Researcher: A methionine near the end of a target helix sits amid a largely hydrophobic patch, and the starting binder lays two helices across it. The target is limonene-1,2-epoxide hydrolase from Actinomycetota.

Target sequence: MNAESVVNQFFTAVERINIDEAVTYLADDVSYENMPVQPVRGKDEVRNLMSAFLAASTEVEWRVLRQHYVDNVVFNERLDRFKMNGGWLELPVAGVFEINEAGKISLWRDYFDMGTYMDQLTSLMQGE

Starting binder: SLSEYEKEQIEEMKRIAKSLRKLLKEMVKNKNFNKEKLKIAIVAYFMLLQYVKSNDVDDEEFLDILEDIEKYLDIIKENQ

Predicted starting complex, target first:
């Protein structure tokens, strides 16, 4: 199984909002790095964070626009889409993933604009 | 500079925090205790707390806004 396939399967589990399955692709010592905030380390800590940021979502689509890999490192450009309160939050993300020798994600690093994310969250609260 | 850039980012997050506080205040005022909006507000509040912690933000106005947001969230939760 190549590194790209592991990342693709992880995204599929996230898009199903199946956190139990999603975390099976993570190393026990995974580093999750959201690059405006402090890194989170460890599979259980990442599970908790994923539960928090998906809690308001009824549908998830992490649309991969471009993806490439070299050896065990995967790079992608995505539009991460979350359906909340009847509307969609759409967040451009650049991601870097490292896959360890056990075939698990040991680094999940996302780069995104915090202001864009937060503005869309508050906009989804507006209205009826 | 990075210092100026960091100041601009803090001001941007503070403006967003003010917008969230206003939205929550309106929800309380109008007795609009919608669960879906509450879920979004909790995610937004969590992200603002993580931002403040990660960047060692010590702006008193910003921290006061976050206290207000927490109080409004408590009111909304109690009235579901």
């Amino acid at each position: 199984m190549n590194a790209e396939s592991v990342v693709n399967q992880f995204f599929t589990a996230v898009e199903r909002i199946n956190i139990d399955e999603a975390v099976t692709y993570l190393a026990d010592d995974v580093s999750y790095e959201n690059m405006p905030v402090q890194p989170v380390r460890g599979k259980d800590e990442v599970r908790n964070l994923m539960s928090a940021f998906l809690a308001a979502s009824t549908e998830v689509e992490w649309r991969v626009l471009r993806q490439h890999y070299v050896d065990n490192v995967v790079f992608n450009e995505r539009l991460d889409r979350f359906k909340m309160n009847g509307g969609w939050l759409e967040l451009p993300v650049a991601g870097v993933f490292e896959i360890n020798e056990a075939g698990k994600i040991s680094l999940w690093r996302d780069y995104f604009d915090m202001g864009t994310y937060m503005d869309q969250l508050t906009s989804l609260m507006q209205g009826e | 500079s990075l210092s100026e850039y960091e100041k601009e980012q803090i001001e941007e997050m503070k403006r967003i925090a003010k917008s969230l506080r206003k939205l929550l205040k309106e929800m309380v005022k109008n007795k609009n205790f919608n669960k879906e909006k509450l879920k979004i507000a909790i995610v937004a509040y969590f992200m603002l707390l993580q931002y403040v912690k990660s960047n060692d933000v010590d702006d008193e106005e910003f921290l006061d806004i976050l206290e207000d947001i927490e109080k409004y969230l408590d009111i909304i939760k109690e009235n579901q």

Modeller: That is target M125, which follows M114, M118 and L121 along the helix. Every structure here, and every gain, loss or lack of change in binding, is a computational estimate rather than a measurement.

Researcher: What does the first round, K37R+L48F on the binder's second helix, do?

Modeller: It is predicted to strengthen binding and becomes the working design. R37 keeps lysine's packing and backbone hydrogen bond at target M125 but loses the bond to G127. F48 rests on target M118, as leucine did. An aromatic ring may suit that methionine, though neither edit is isolated.

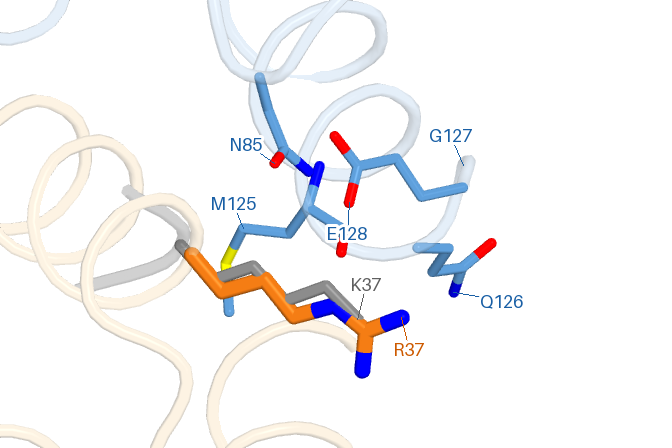
K37R beside target M125 and G127, with the old side chain gray, the new one orange and target residues blue. Each close-up shows one of several predicted models, with close polar atoms joined by dashes; the text goes by what most predictions agree on, which may be fewer bonds.

Researcher: And E12H, in the first helix?

Modeller: Predicted binding is weaker, so E12 stays. Histidine replaces a negative charge near target D113 and D119, packs on G115 and hydrogen-bonds to D119. That looks favorable and leaves the result unexplained, although binder A44 does lose contact with target L121.

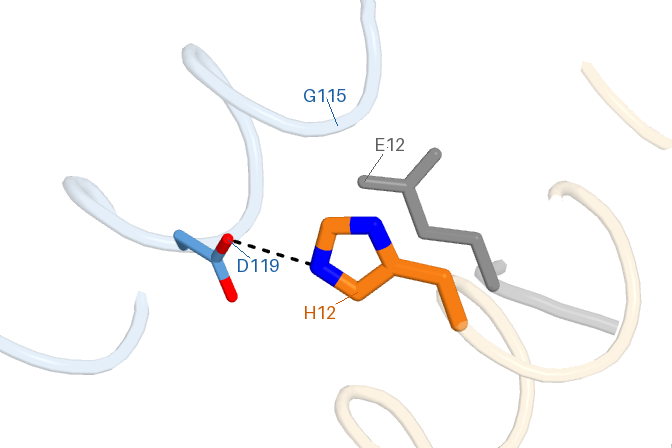
E12H with target G115 and D119.

Researcher: What about R37K+Q50R?

Modeller: The predicted effect is positive, and both edits are kept. Lysine regains the bond to the target's G127 backbone. Where Q50 only grazed target V37, the longer R50 lies against V37 and L49 and hydrogen-bonds to the Q38 backbone. Either edit could contribute.

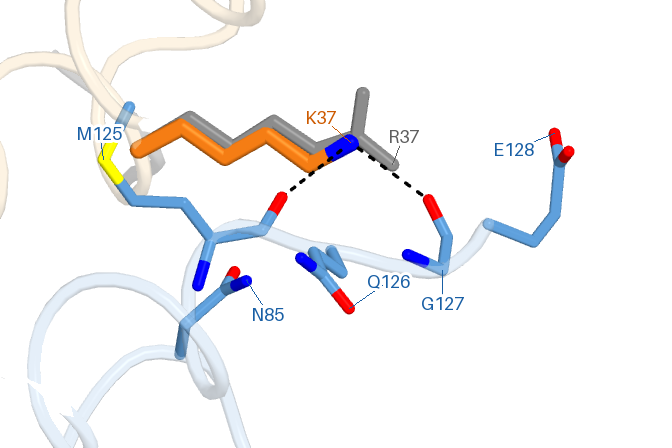
R37K near target M125 and G127.

Researcher: How does L24E fare?

Modeller: It is predicted to weaken binding sharply and is dropped. L24, in the first helix, only brushes target M125, yet the variant has no reliable bound position. A carboxylate may be costly beside this nonpolar patch, or may disturb the binder's own packing.

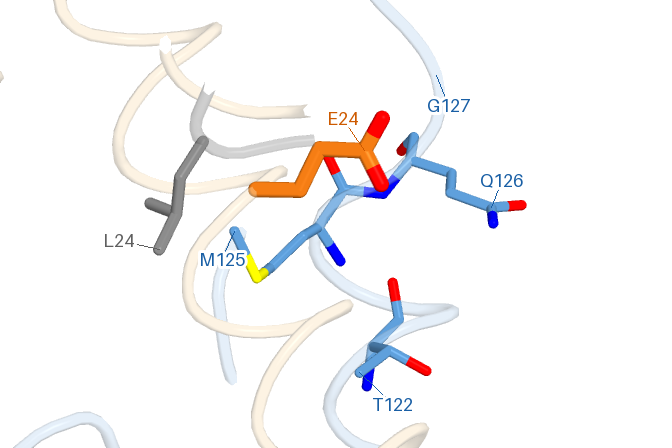
L24E, overlaid on the earlier pose, near target T122 and M125.

Researcher: Next is I16G+L23F.

Modeller: Predicted binding is much weaker, and the working design stands. I16 covered target G115, M118 and D119, while L23 met T122, M125 and Q126. How the variant docks is uncertain. Glycine removes a packing side chain and tends to destabilize helices, but the bulkier F23 may share responsibility.

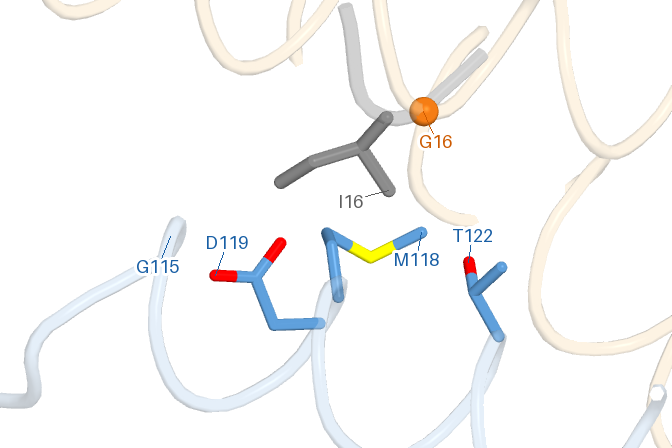
I16G with target G115, M118 and D119.

Researcher: And F48Y+R50K+S54A?

Modeller: The predicted effect is strongly negative, so none is kept. Tyrosine adds a hydroxyl to the ring that met target M118, and the other edits replace both side chains that hydrogen-bonded to the target's Q38 backbone. With no trustworthy complex, these possible costs cannot be separated.

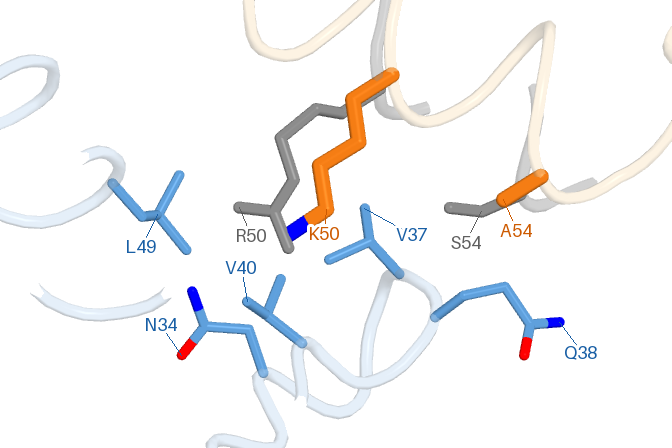
R50K+S54A, overlaid on the earlier pose, near target V37, Q38 and L49.

Researcher: What happens with L23M+R50E?

Modeller: The pair is predicted to weaken binding greatly and is set aside, with no convincing placement on the target. Methionine is more flexible than the leucine against target M125. Glutamate reverses the charge at binder position 50 and cannot donate arginine's hydrogen bond, a plausible but unisolated cause.

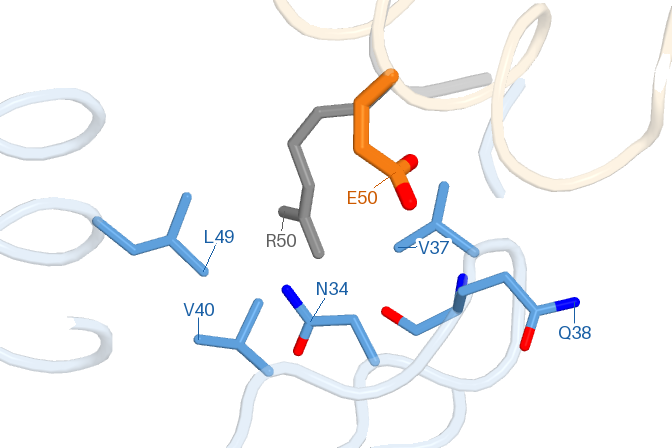
R50E, overlaid on the earlier pose, near target V37, Q38 and L49.

Researcher: Then I16F+E36K?

Modeller: Predicted binding is far weaker and the docking unresolved, so both are discarded. I16 lay over target G115, where the helices may approach too closely for a ring. The charge reversal at binder position 36, which touched target N85, could also matter.

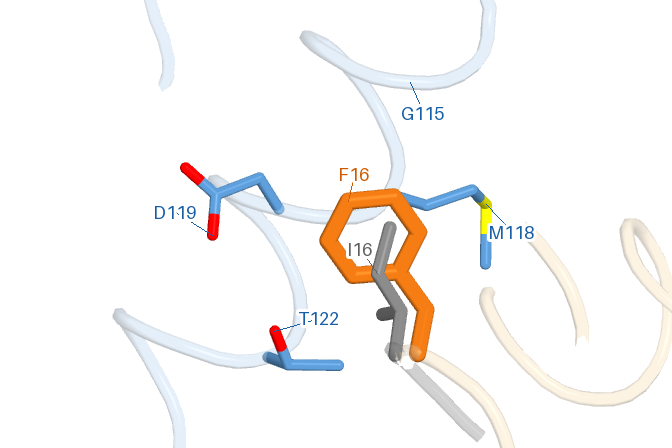
I16F facing target G115, M118 and D119.

Researcher: What of A41V+Y51W, both in the second helix?

Modeller: The predicted effect is heavily negative, and the working design is unchanged. A41 sat against target M125 and Y51 against M114. Both replacements are larger, so crowding is possible, but no dependable pose shows it.

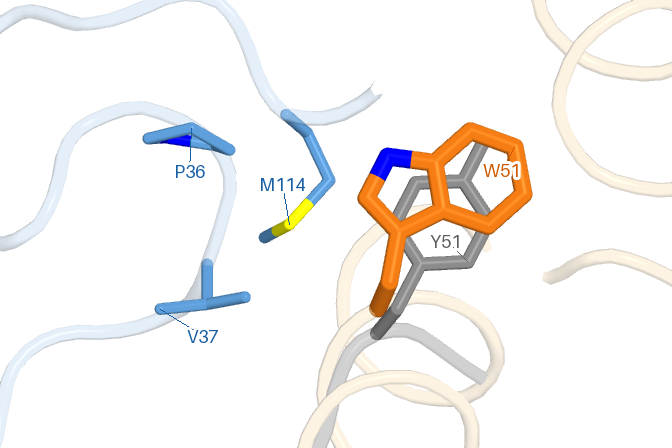
Y51W near target P36, V37 and M114.

Researcher: How about L23F+I40L?

Modeller: Predicted binding is much weaker, so neither stays. L40 keeps isoleucine's contacts, including target M84, L121 and M125, and adds A56. However, F23 loses target T122, and binder K37 loses its bond to the M125 backbone. Despite new contacts elsewhere, the fit around that methionine may suffer.

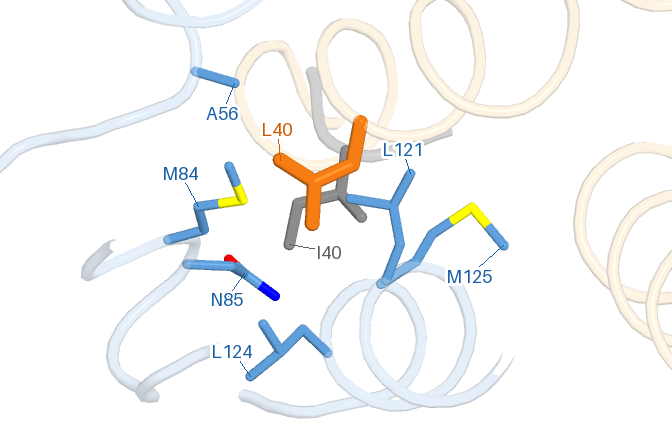
I40L among target A56, M84, L121, L124 and M125.

Researcher: And L20E+E36Q+I40F?

Modeller: Together they are predicted to weaken binding severely, and they are rejected. No credible complex emerges. L20 packed against target T122 and M125, an awkward place for a charge, and F40 may overfill the space by L121 and L124. The swap beside target N85 is milder but not tested separately.

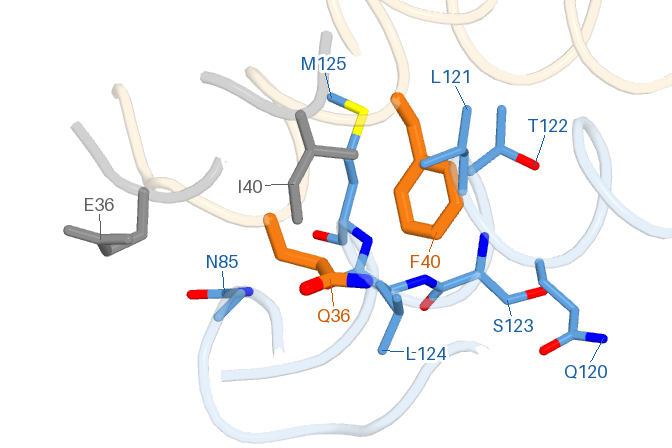
I40F+E36Q, overlaid on the earlier pose, near target N85, L121 and L124.

Researcher: What does K37V+A44R do?

Modeller: Its predicted effect is strongly negative, and it is not kept. The binder settles in a different pose, where neither new residue holds a steady contact. Valine cannot make lysine's bonds to the target backbone, and arginine puts a long, charged chain where alanine met target L121. Either might displace the helix.

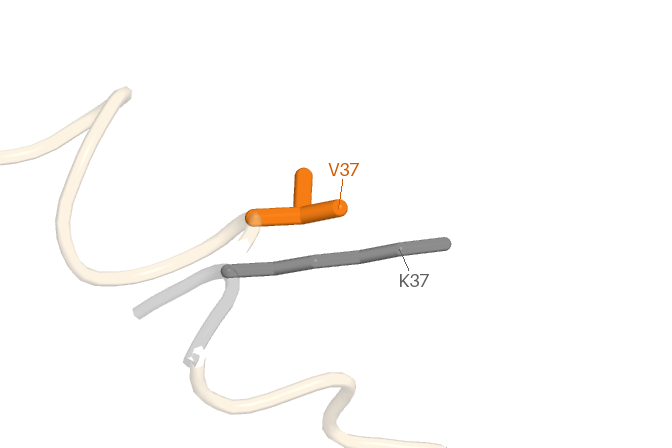
K37V, with the old binder overlaid on the new pose and no target residue close enough to draw.

Researcher: And F46N, also in the second helix?

Modeller: It is predicted to strengthen binding greatly and joins the working design. Neither residue contacts the target steadily here, so the effect seems indirect. Binder V43 gains packing on target F53, and R50 moves its hydrogen bond from the Q38 backbone to N34. Removing the ring may let the helix seat better.

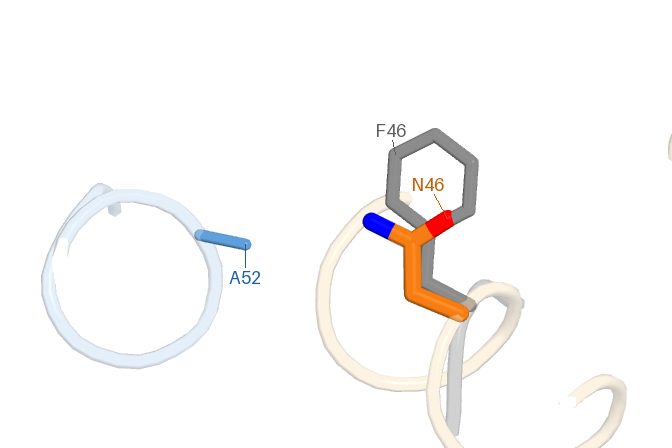
F46N near target A52.

Researcher: What about I40M?

Modeller: Predicted binding is far weaker, so isoleucine stays. Methionine touches the same target residues, M84, N85, L121, L124 and M125, and the small shifts elsewhere do not explain the drop. Isoleucine's compact, branched shape may matter more than hydrophobicity alone.

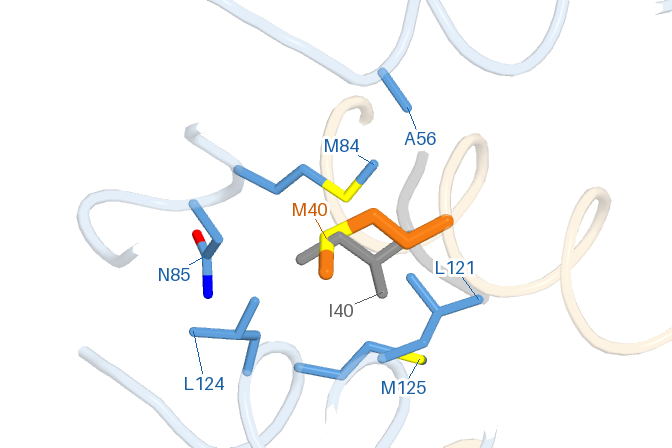
I40M among target M84, L121, L124 and M125.

Researcher: Next comes E12H+K39R+A44M.

Modeller: The predicted effect is negative, and all are dropped. H12 again bonds to target D119, R39 retains lysine's contact with A56, and M44 extends beyond L121 to M118 and T122. Meanwhile binder I16 loses target G115 and D119, and L20 loses M125. M44 may prop the first helix away, but E12H was already unfavorable alone.

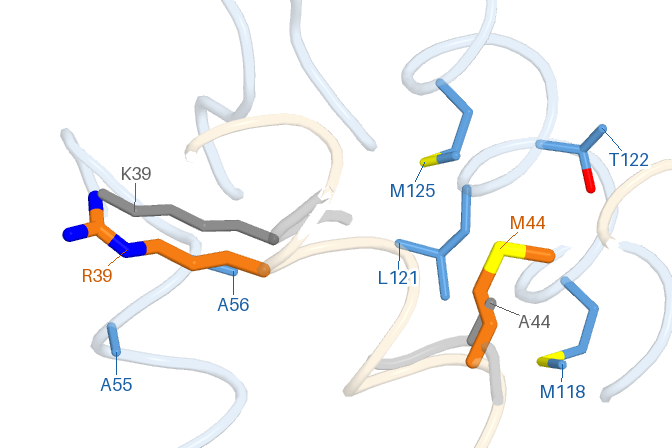
A44M+K39R with target A56, M118, L121 and T122.

Researcher: And S19K+E36N+N55L?

Modeller: Predicted binding is stronger, and all three are carried forward. Serine scarcely reached target T122 and Q126, whereas K19 forms a salt bridge with D119. N36 still meets target N85, and position 55 still only skims P36. The charge pairing is an appealing explanation, though it is not isolated.

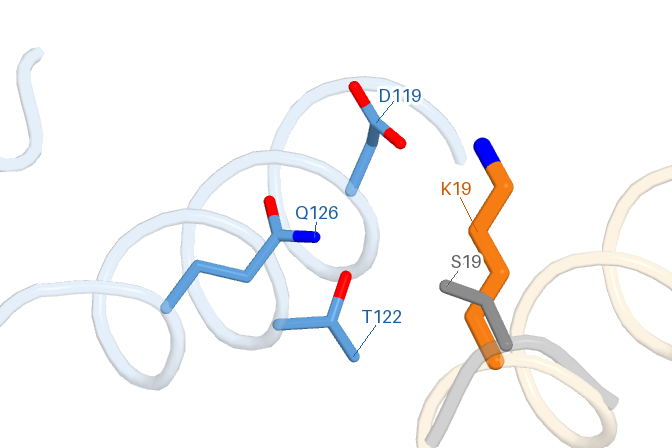
S19K with target D119, T122 and Q126.

Researcher: How does L24F+L55M compare?

Modeller: It is predicted to weaken binding, so both leucines remain. L24 now packs against target M125 and L55 lightly touches P36, while neither replacement keeps a steady contact. As with L24E, leucine may simply fit position 24 better, although L55M confounds the comparison.

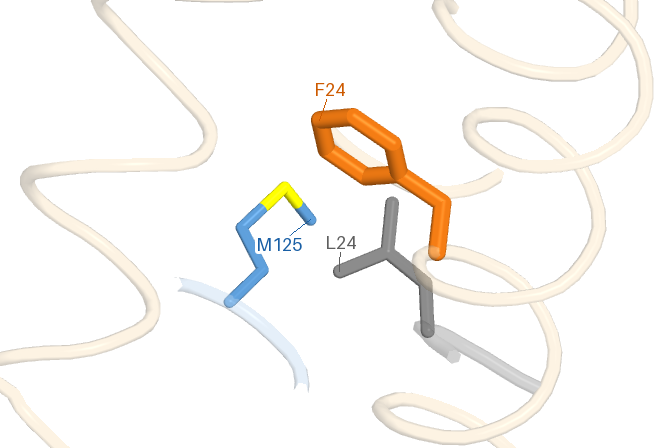
L24F near target M125.

Researcher: What about I40A+A41F?

Modeller: The predicted effect is sharply negative, and the pair is discarded. A40 gives up isoleucine's packing on target M84, L124 and M125 and hardly reaches A56 or L121. F41 still meets M125, and binder R15 gains a salt bridge to target D119, but these apparently cannot make up for the emptied space.

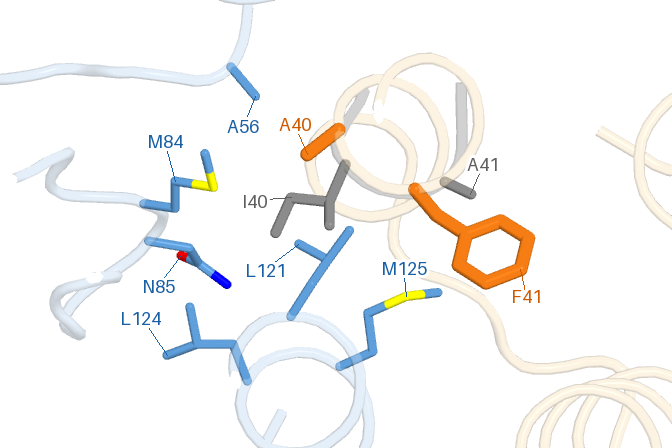
I40A+A41F with target M84, L121, L124 and M125.

Researcher: And I16V+S54A?

Modeller: Predicted binding is weaker, so the working design stands. The shorter V16 keeps target M118 but loses G115, D119 and T122. A54 keeps target V37 but loses the packing and hydrogen bond at Q38, although binder R50 regains its own bond there. Both trims plausibly cost something.

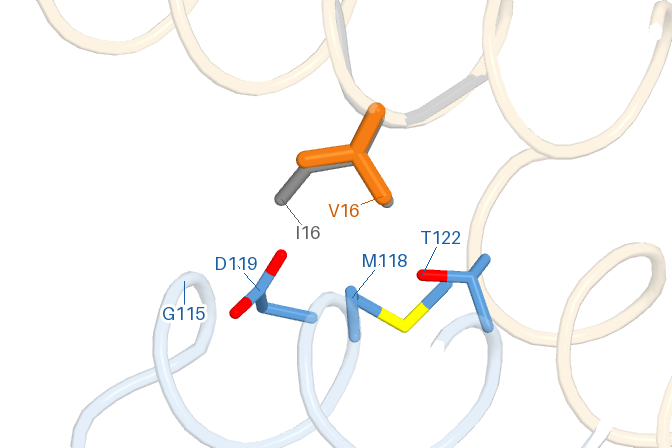
I16V with target G115, M118, D119 and T122.

Researcher: Which design comes out best overall?

Modeller: The one carrying S19K+E36N+F46N+L48F+Q50R+N55L. Its predicted binding is much stronger than the starting binder's, and its interface is modelled with confidence.

Final binder: SLSEYEKEQIEEMKRIAKKLRKLLKEMVKNKNFNKNKLKIAIVAYNMFLRYVKSLDVDDEEFLDILEDIEKYLDIIKENQ

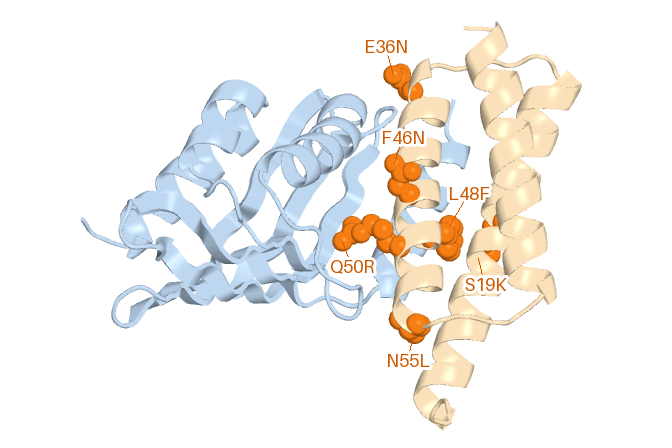
The final complex, with the target pale blue, the binder pale orange and side chains that differ from the start as orange spheres.

Researcher: So what does this target want from a binder?

Modeller: The predictions favor closely fitted nonpolar side chains along the target helix from M114 to M125. Binder I16, L20, L23 and L24 supply them from one helix, and I40, V43, M47 and F48 from the other, with small alanines at 41 and 44. Isoleucine is preferred at 40, where even methionine is predicted to weaken binding greatly.

Around that patch, they favor polar groups that reach a partner: binder K19 to target D119, K37 to the M125 and G127 backbone, R50 to N34 and S54 to the Q38 backbone. Support for these comes from combined edits, whereas the preference for asparagine over phenylalanine at binder position 46 rests on a single edit.

They disfavor glutamate at binder position 24 and histidine at 12. Less directly, they argue against charges within the hydrophobic patch, resizing 16 or 40, and adding bulk at 23, 41 or 44. Extra contacts alone do not ensure stronger predicted binding.